The target is histone-like protein p6 from Bacillus phage PZA.

Target sequence: MAKMMQREITKTTVNVAKMVMVDGEVQVEQLPSETFVGNLSMEQAQWRMKRKYKGEPVQVVSVEPNTEVYELPVEKFLEVATVRVEKEDSEEQVAE

Starting antibody Fv, with heavy (HC) and light (LC) chains each numbered sequentially: VH: QITLKESGPTLVKPTQTLTLTCTVSGFSLTRNDVHWIRQPPGKALEWLGVIFFYNIKAYNAAFMSRLTITKDNSKNQVVLTMNNMDPVDTATYYCAREDDDGDSFAYWGQGTLVTVSS VL: DIQMTQSPSSLSASVGDRVTITCKASQDVDDALAWYQQKPGKAPKLLIYDASNRHTGVPDRFSGSGYGTDFTFTISSLQPEDIATYFCQQDFSPPPTFGQGTKLEIK

Structure prediction before any mutation:
Amino acid sequence: MAKMMQREITKTTVNVAKMVMVDGEVQVEQLPSETFVGNLSMEQAQWRMKRKYKGEPVQVVSVEPNTEVYELPVEKFLEVATVRVEKEDSEEQVAE
Amino acid sequence: QITLKESGPTLVKPTQTLTLTCTVSGFSLTRNDVHWIRQPPGKALEWLGVIFFYNIKAYNAAFMSRLTITKDNSKNQVVLTMNNMDPVDTATYYCAREDDDGDSFAYWGQGTLVTVSS
Amino acid sequence: DIQMTQSPSSLSASVGDRVTITCKASQDVDDALAWYQQKPGKAPKLLIYDASNRHTGVPDRFSGSGYGTDFTFTISSLQPEDIATYFCQQDFSPPPTFGQGTKLEIK
Repeated sequence: MAKMMQREITKTTVNVAKMVMVDGEVQVEQLPSETFVGNLSMEQAQWRMKRKYKGEPVQVVSVEPNTEVYELPVEKFLEVATVRVEKEDSEEQVAE
Repeated sequence: QITLKESGPTLVKPTQTLTLTCTVSGFSLTRNDVHWIRQPPGKALEWLGVIFFYNIKAYNAAFMSRLTITKDNSKNQVVLTMNNMDPVDTATYYCAREDDDGDSFAYWGQGTLVTVSS
Repeated sequence: DIQMTQSPSSLSASVGDRVTITCKASQDVDDALAWYQQKPGKAPKLLIYDASNRHTGVPDRFSGSGYGTDFTFTISSLQPEDIATYFCQQDFSPPPTFGQGTKLEIK
């Protein structure tokens, strides 16, 4: 097997609840948690959940970021990756 | 018929507190969020904050320390309070509601110009 | 905050012309991108939501496309009543942010 490469990836698990008013009292229903790539703040998570659950009274209860180190063979990375060419910063190559 | 209308003072002195009221009709504040958005003369719109229909608030961080949004569902009113006004806060202030089907602002008040000047 | 950059800042075109305005987000906003029309002294009017959907009652000469960071707004055949400032807005991440606008004039 060839050489290994590493990447740190942070994922944020968002815990969210639905609130309802019953006779002037708030009741709470837990919704399924959701995990996002990136380090989301409470405010960013709330915005995402409001968009997902439009029209429902949802509130983010907590955000739980977790950073893990992933390993993959360099061979696999090269198999799926592409080379990026920056057009705006480079001299234009001679084209026919 | 969905309408929103901003009311309040049009002239405020520096350091004073601005209070604007958005009066809504044709929809319920118990089911709809209301946003505050301003536009300085000749400049881009700036989102200030939102009060969600279940009474949670979110504010733009640039204004968070001096901004408060409250509402009274039975009066159909949403109130913006902004402390420590400065001449750079001169703008047309709008309240707005999102579209039923999307997250974009489909319903706007006519706006009220607030001038902050000595 | 996600910055929205429009191009061009102003534009002059003839009735019947095809007009194209672009909007670039500083970060990926998926399709959470709206287009508005604003005439002097008036509140903005929503034209396009979620990058490509026309809001109810908007004429079909107005269209939008894009995903991620690069978005295009098109008027297929410019009409005299289309004189206005046009701007984009993202609602993917708070705070929602607006482009600086493109002022459209008719020759």

Every structure and every effect on binding described here comes from computation, not from experiment.

## Variant 1

Problem: HC Asp100, in CDR-H3, only grazes target Lys54. What follows from changing HC aspartate 100 to glutamine?

Solution: Computed binding holds level, and the starting design remains the running best. Glutamine grazes the same lysine, suggesting that this peripheral charge matters little.

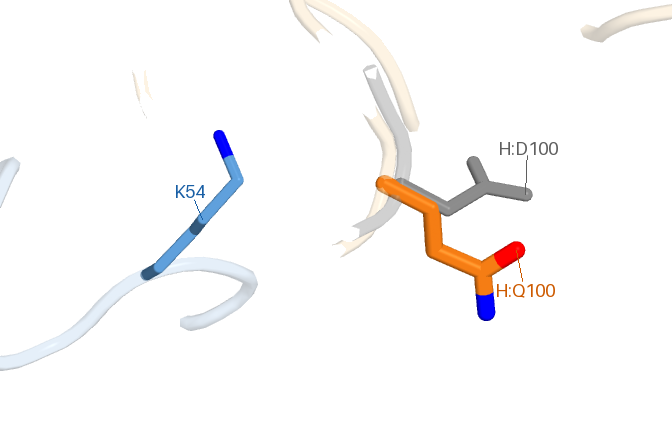
HC aspartate 100 to glutamine beside target Lys54, with the old side chain gray, the new one orange and the target blue. The close-ups each come from a single predicted structure, whose polar contacts are dashed; the text follows the consensus of the predictions, so the two can differ.

## Variant 2

Problem: HC Phe53 rests on target Gly55, Glu56 and Pro57, HC Asp101 has no lasting contact, and LC Phe92 lies against target Arg48. What comes of combining HC phenylalanine 53 to tryptophan, HC aspartate 101 to lysine and LC phenylalanine 92 to tyrosine?

Solution: The result is a predicted loss. Tryptophan meets target Met19 and Pro57, lysine brushes target Lys54, and tyrosine adds a hydrogen bond to target Arg48. HC Glu98 loses its salt bridge to target Lys54. Charge repulsion may contribute, but no replacement can be singled out.

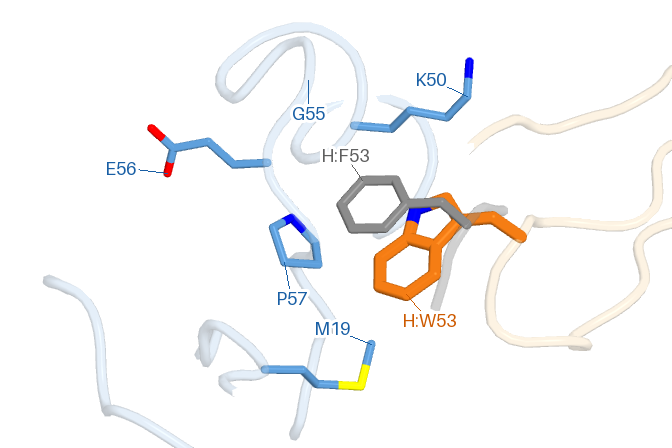
HC phenylalanine 53 to tryptophan, with target Met19, Lys50, Gly55, Glu56 and Pro57.

## Variant 3

Problem: HC Tyr54, in CDR-H2, touches target Met19 and Pro57 and hydrogen-bonds to target Gln46 and the Val58 backbone. Does changing HC tyrosine 54 to phenylalanine matter?

Solution: Computed binding barely moves. The binder shifts, setting the ring against target Gln46 and Gln59. New packing plausibly offsets the lost hydrogen bonds.

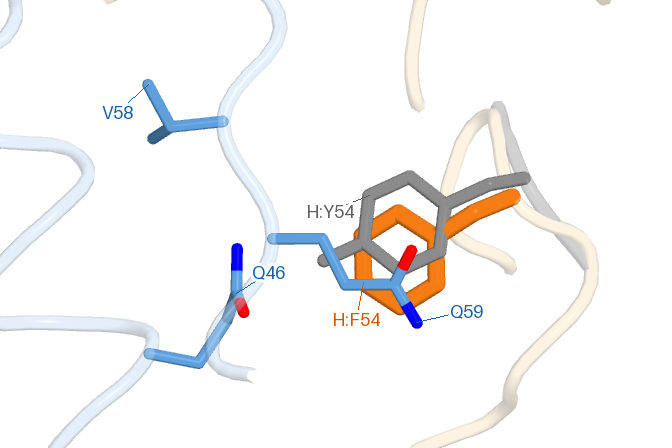
HC tyrosine 54 to phenylalanine, poses overlaid, with target Gln46, Val58 and Gln59.

## Variant 4

Problem: The ring of HC Phe53 covers the target loop from Gly55 to Pro57. How does changing HC phenylalanine 53 to leucine fare?

Solution: Computed binding goes down. In a shifted pose, leucine keeps only target Pro57, probably because it offers the loop less surface than a flat ring.

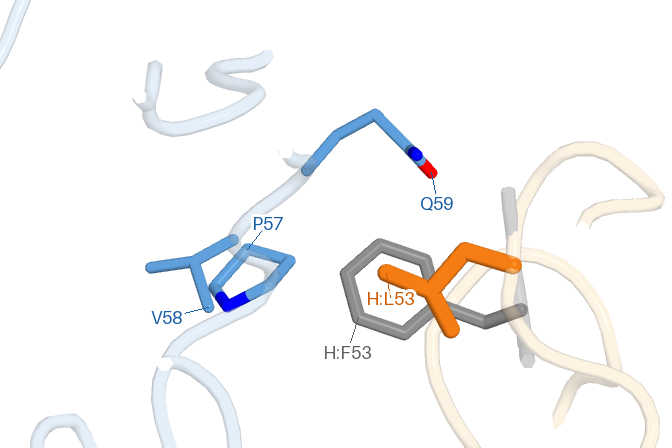
HC phenylalanine 53 to leucine, poses overlaid, with target Pro57, Val58 and Gln59.

## Variant 5

Problem: HC Asp103, in CDR-H3, forms salt bridges with target Arg51 and Lys54. What does lengthening HC aspartate 103 to glutamate do?

Solution: Predicted binding is about the same. Glutamate pairs with target Lys50 and Lys54 while still touching Arg51, so this basic cluster seems to accommodate either acid.

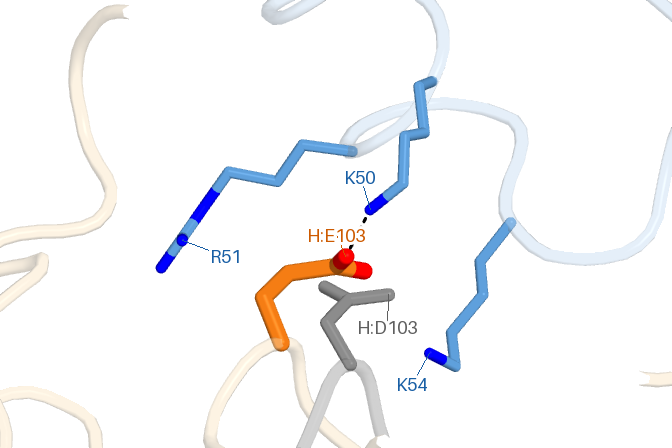
HC aspartate 103 to glutamate, with target Lys50, Arg51 and Lys54.

## Variant 6

Problem: HC Ile56 touches target Gln59, the HC Gly102 backbone hydrogen-bonds to target Lys54, and LC Phe92 meets target Arg48. What happens with HC isoleucine 56 to tyrosine, HC glycine 102 to tyrosine and LC phenylalanine 92 to aspartate?

Solution: Neither gain nor loss is predicted. HC Tyr56 meets target Gln46, while HC Tyr102 merely skims target Lys54. LC Asp92 bridges to target Arg48 and Arg51, but LC Asp31 and Asp50 release the latter, so the exchanges may cancel.

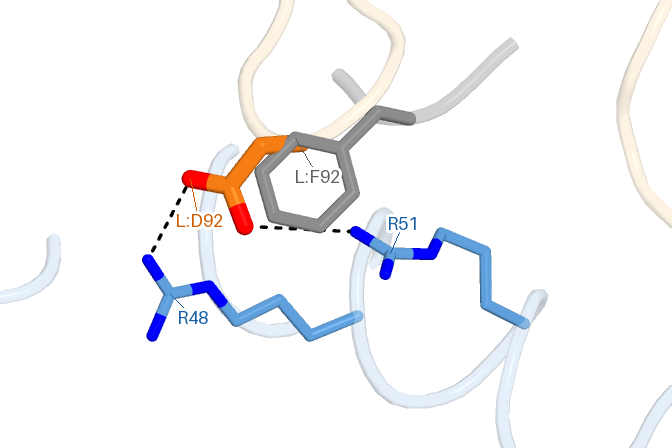
LC phenylalanine 92 to aspartate, with target Arg48 and Arg51.

## Variant 7

Problem: HC Ile56, in CDR-H2, leans on Gln59 in a target strand. What is the effect of changing HC isoleucine 56 to leucine?

Solution: Computed binding goes up, making this the running best. Leucine keeps target Gln59 and also reaches Gln46 on the target helix. Moving the branch outward apparently lets one side chain fit against both.

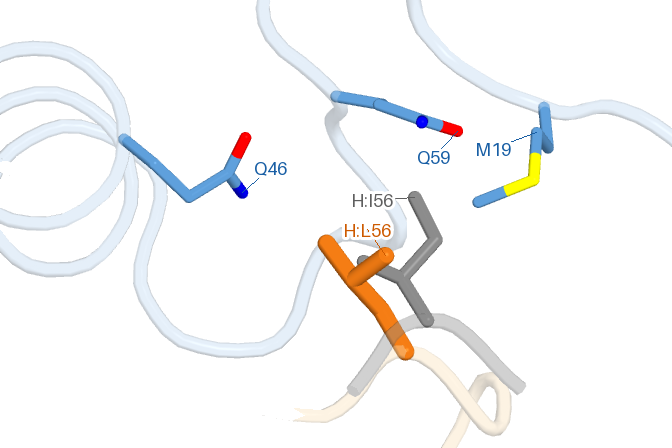
HC isoleucine 56 to leucine, with target Met19, Gln46 and Gln59.

## Variant 8

Problem: LC Ala32 scarcely reaches target Arg51, while LC Phe92 and Pro96 contact target Arg48 and Trp47, respectively. How do LC alanine 32 to glutamine, phenylalanine 92 to aspartate and proline 96 to methionine fare together?

Solution: They give a slight predicted loss. Glutamine hydrogen-bonds to target Arg51, aspartate pairs with both arginines, and methionine stays on target Trp47. HC Trp47 loses contact with that tryptophan, a possible cost, though the replacements' separate effects are unresolved.

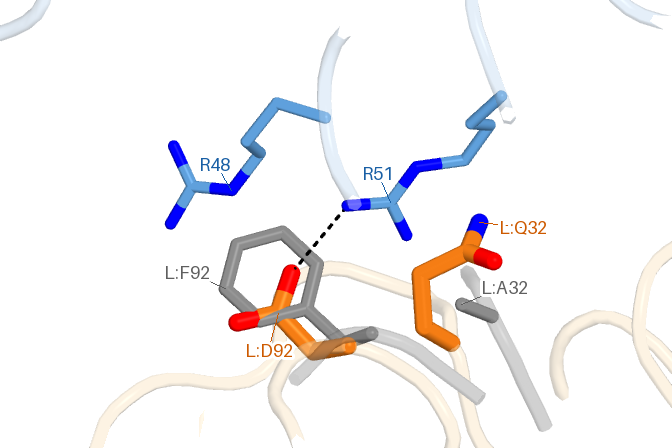
LC phenylalanine 92 to aspartate and alanine 32 to glutamine, with target Arg48 and Arg51.

## Variant 9

Problem: HC Tyr54 sits against target Met19, Pro57 and Val58, hydrogen-bonding to Gln46 and the Val58 backbone. What follows from changing HC tyrosine 54 to methionine?

Solution: A loss is predicted. The binder moves, and methionine touches target Met19 and Gln59 without either hydrogen bond. A flexible chain may compensate less well than phenylalanine's rigid ring.

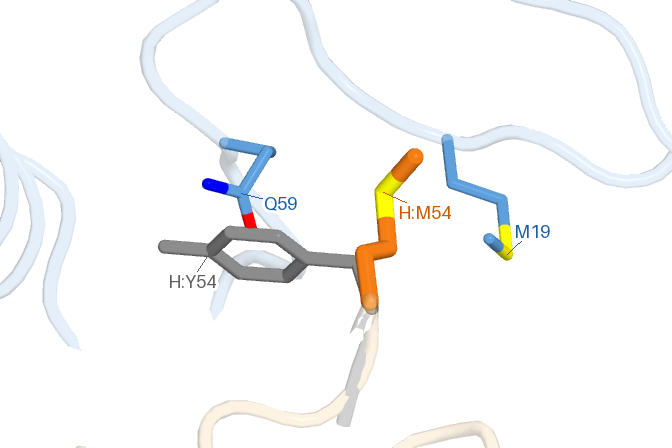
HC tyrosine 54 to methionine, poses overlaid, with target Met19 and Gln59.

## Variant 10

Problem: HC Phe53 spans target Gly55, Glu56 and Pro57. What does changing HC phenylalanine 53 to valine do?

Solution: Computed binding goes down sharply. Valine makes no stable contact, and in the altered pose HC Tyr54 loses both hydrogen bonds. Valine is probably too short to reach the loop and steady its neighbor.

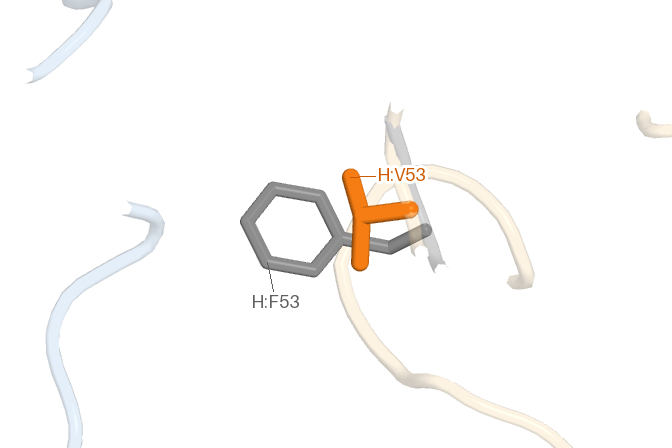
HC phenylalanine 53 to valine, with the old binder laid onto the new pose.

## Variant 11

Problem: LC Ser93, in CDR-L3, lightly touches target Gln44 and Trp47. How does changing LC serine 93 to isoleucine turn out?

Solution: It brings a predicted loss. Isoleucine finds no lasting partner, and the pose changes, drawing HC Phe53 off target Gly55 and Glu56. A branched hydrophobic group may suit this edge poorly.

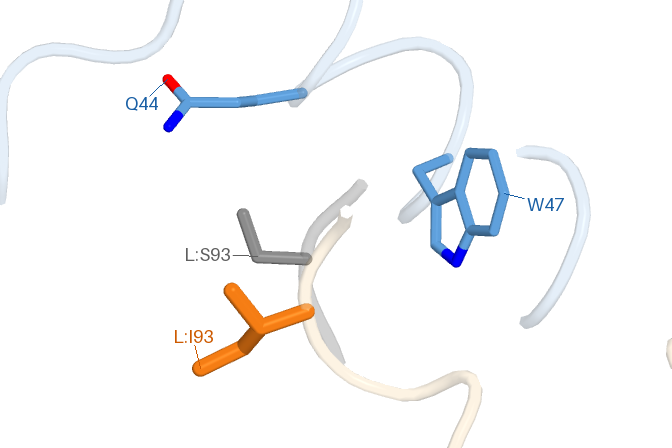
LC serine 93 to isoleucine, with target Gln44 and Trp47.

## Variant 12

Problem: LC Asp91 lies against target Trp47, hydrogen-bonding through both backbone and side chain. What comes of changing LC aspartate 91 to isoleucine?

Solution: Computed binding goes down. Isoleucine still touches the tryptophan, but both bonds vanish and the binder shifts. Nonpolar contact alone seems a poor substitute here.

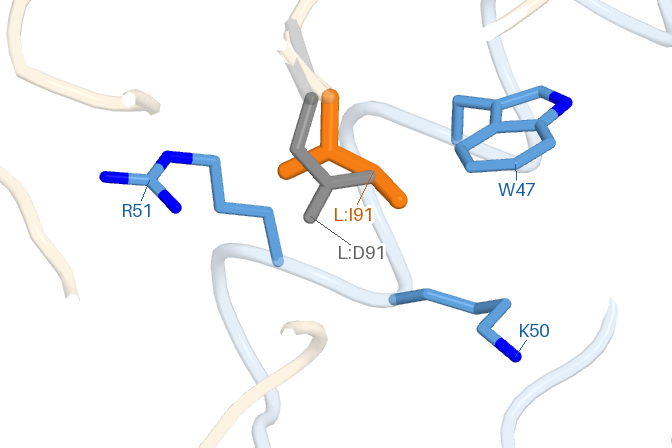
LC aspartate 91 to isoleucine, with target Trp47, Lys50 and Arg51.

## Variant 13

Problem: HC Tyr54 bonds to target Gln46 and Val58, LC Phe92 contacts target Arg48, and LC Ser93 skims target Gln44 and Trp47. What results from HC tyrosine 54 to asparagine, LC phenylalanine 92 to aspartate and LC serine 93 to isoleucine?

Solution: The combination is a predicted loss. In a shifted pose, asparagine bonds to target Gln46, aspartate pairs with target Arg51, and isoleucine has no steady partner. Isoleucine is unfavorable alone and may explain part of this.

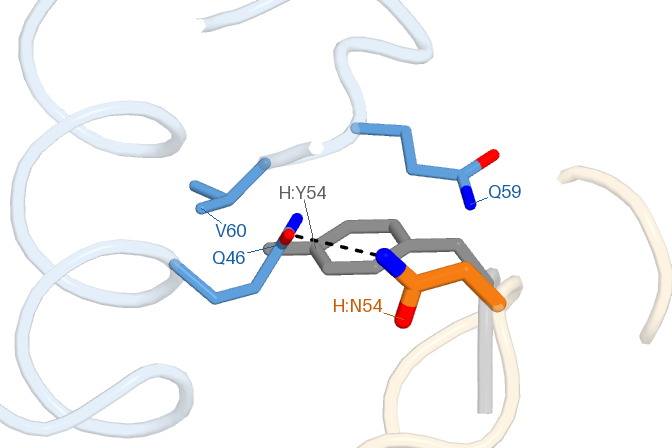
HC tyrosine 54 to asparagine, poses overlaid, with target Gln46, Gln59 and Val60.

## Variant 14

Problem: LC Pro94 rests on Glu43, Gln44 and Trp47 of the target helix. Does changing LC proline 94 to serine matter?

Solution: Computed binding is essentially unchanged. Serine retains only target Trp47, but the repositioned binder gains a salt bridge from HC Asp33 to target Lys50, which may compensate.

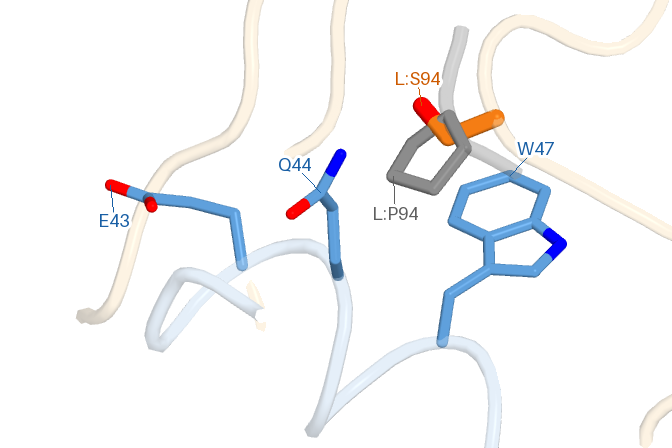
LC proline 94 to serine, with target Glu43, Gln44 and Trp47.

## Variant 15

Problem: LC Ala32, in CDR-L1, hardly reaches target Arg51. What does changing LC alanine 32 to glutamine do by itself?

Solution: A predicted gain makes this the running best. Glutamine lies along target Arg51 and hydrogen-bonds to it as the pose adjusts. The longer polar side chain apparently outweighs the loss of LC Asp31's salt bridge to that arginine.

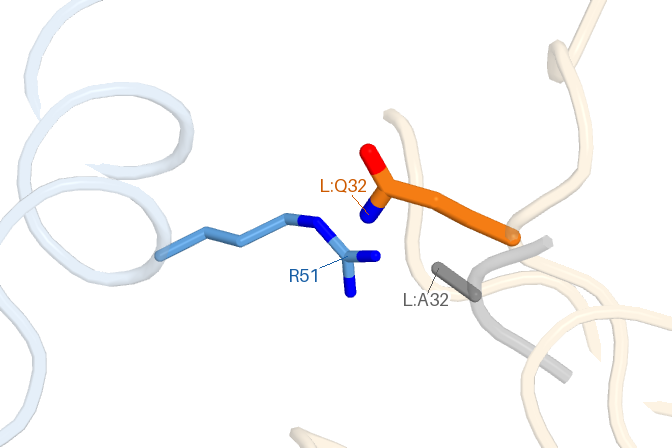
LC alanine 32 to glutamine, with target Arg51.

## Variant 16

Problem: HC Asp100 has only glancing contact with target Lys54. What happens on changing HC aspartate 100 to tyrosine?

Solution: Computed binding goes down slightly. Tyrosine engages the lysine no better, and LC Gln32 loses its hydrogen bond to target Arg51, suggesting an indirect cost of the bulk.

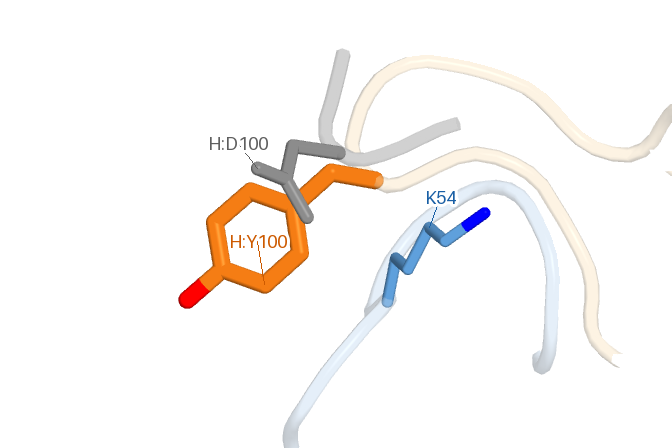
HC aspartate 100 to tyrosine, with target Lys54.

## Variant 17

Problem: HC Asp101, in CDR-H3, has no steady target partner. What is the effect of changing HC aspartate 101 to arginine?

Solution: The outcome is a predicted loss. Arginine grazes target Lys54, the pose moves, and HC Asp103 loses a salt bridge to target Lys50. Positive charge probably suits this basic patch poorly, consistent with variant 2.

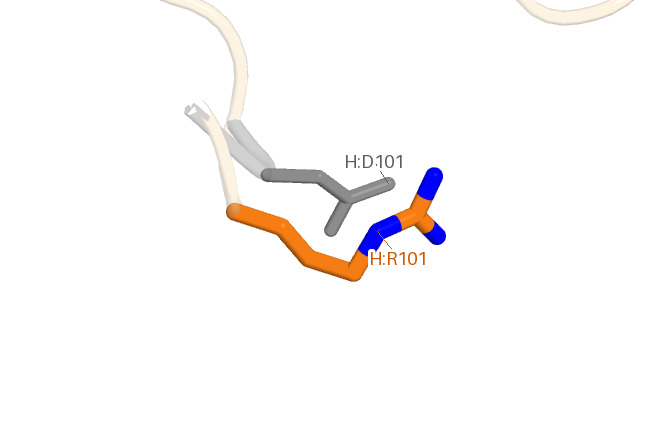
A close-up of HC aspartate 101 to arginine.

## Variant 18

Problem: HC Tyr54 contacts target Met19, Pro57 and Val58, LC Pro94 contacts target Glu43, Gln44 and Trp47, and LC Pro96 shares that tryptophan. How do HC tyrosine 54 to phenylalanine, LC proline 94 to leucine and LC proline 96 to leucine fare together?

Solution: Computed binding goes up slightly, giving a new running best. The binder resettles with phenylalanine on target Gln46 and Gln59 and both leucines on target Trp47, while HC Asp33 pairs with target Lys50. Better enclosure of the tryptophan may help, but the credit belongs to the set.

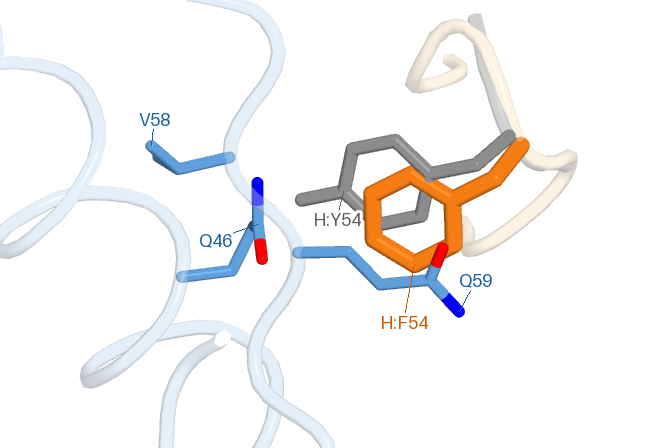
HC tyrosine 54 to phenylalanine, poses overlaid, with target Gln46, Val58 and Gln59.

## Variant 19

Problem: HC Phe53 now touches target Pro57 and Val58, HC Phe54 touches target Gln46 and Gln59, and LC Ser93 brushes target Trp47. What comes of HC phenylalanine 53 to tryptophan, HC phenylalanine 54 to asparagine and LC serine 93 to aspartate?

Solution: Predicted binding stays level, and the running best stands. Tryptophan covers target Pro57 and Gln59, asparagine hydrogen-bonds to that glutamine, and aspartate pairs with target Arg48. New polar contacts may balance the ring lost at HC 54.

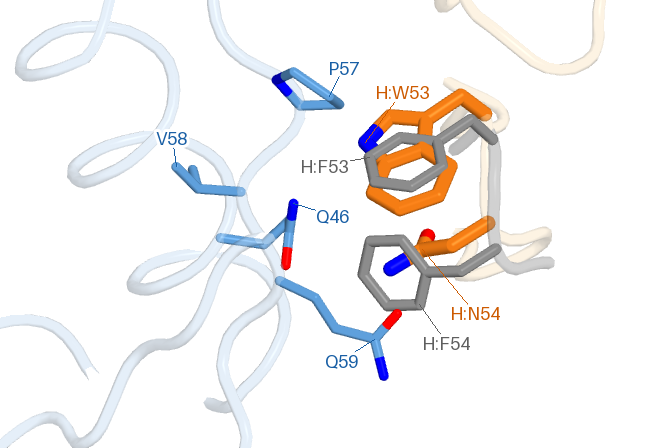
HC phenylalanine 53 to tryptophan and phenylalanine 54 to asparagine, with target Gln46, Pro57, Val58 and Gln59.

## What the predictions favor

The best design is variant 18, a large predicted gain over the start, with an interface modelled at moderate confidence. It carries HC Phe54 and Leu56 with LC Gln32, Leu94 and Leu96.

Final sequence: VH: QITLKESGPTLVKPTQTLTLTCTVSGFSLTRNDVHWIRQPPGKALEWLGVIFFFNLKAYNAAFMSRLTITKDNSKNQVVLTMNNMDPVDTATYYCAREDDDGDSFAYWGQGTLVTVSS VL: DIQMTQSPSSLSASVGDRVTITCKASQDVDDQLAWYQQKPGKAPKLLIYDASNRHTGVPDRFSGSGYGTDFTFTISSLQPEDIATYFCQQDFSLPLTFGQGTKLEIK

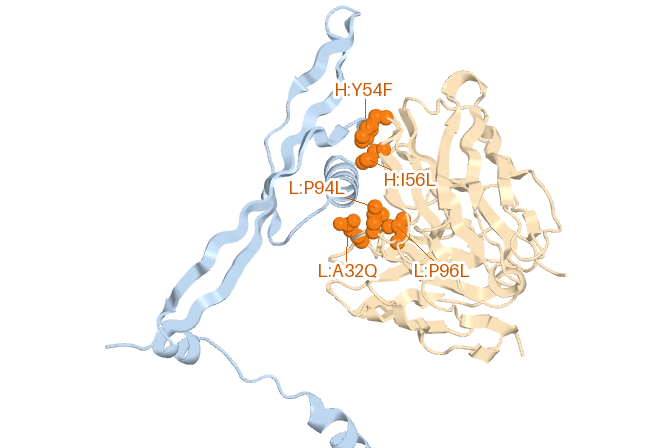
The final complex, with the target pale blue, the binder pale orange and side chains that differ from the start as orange spheres.

The predictions favor broad nonpolar side chains in CDR-H2: an aromatic ring at HC 53 against target Pro57, preferably another at HC 54 by target Gln46 and Gln59, and leucine at HC 56 reaching the helix. Around target Trp47, they favor packing from HC His35 and Phe52 and LC Leu94 and Leu96, with hydrogen bonding from LC Asp91.

Target Lys50, Arg51 and Lys54 call for acidic or polar partners, supplied by HC Asp33 and Glu98 and LC Asp50 and Asp91. Glutamine is also favored at LC 32, although its bond to target Arg51 does not persist in the final pose.

The predictions argue against smaller aliphatic residues at HC 53, methionine at HC 54, isoleucine at LC 91 or 93, positive charge at HC 101 and, more mildly, tyrosine at HC 100.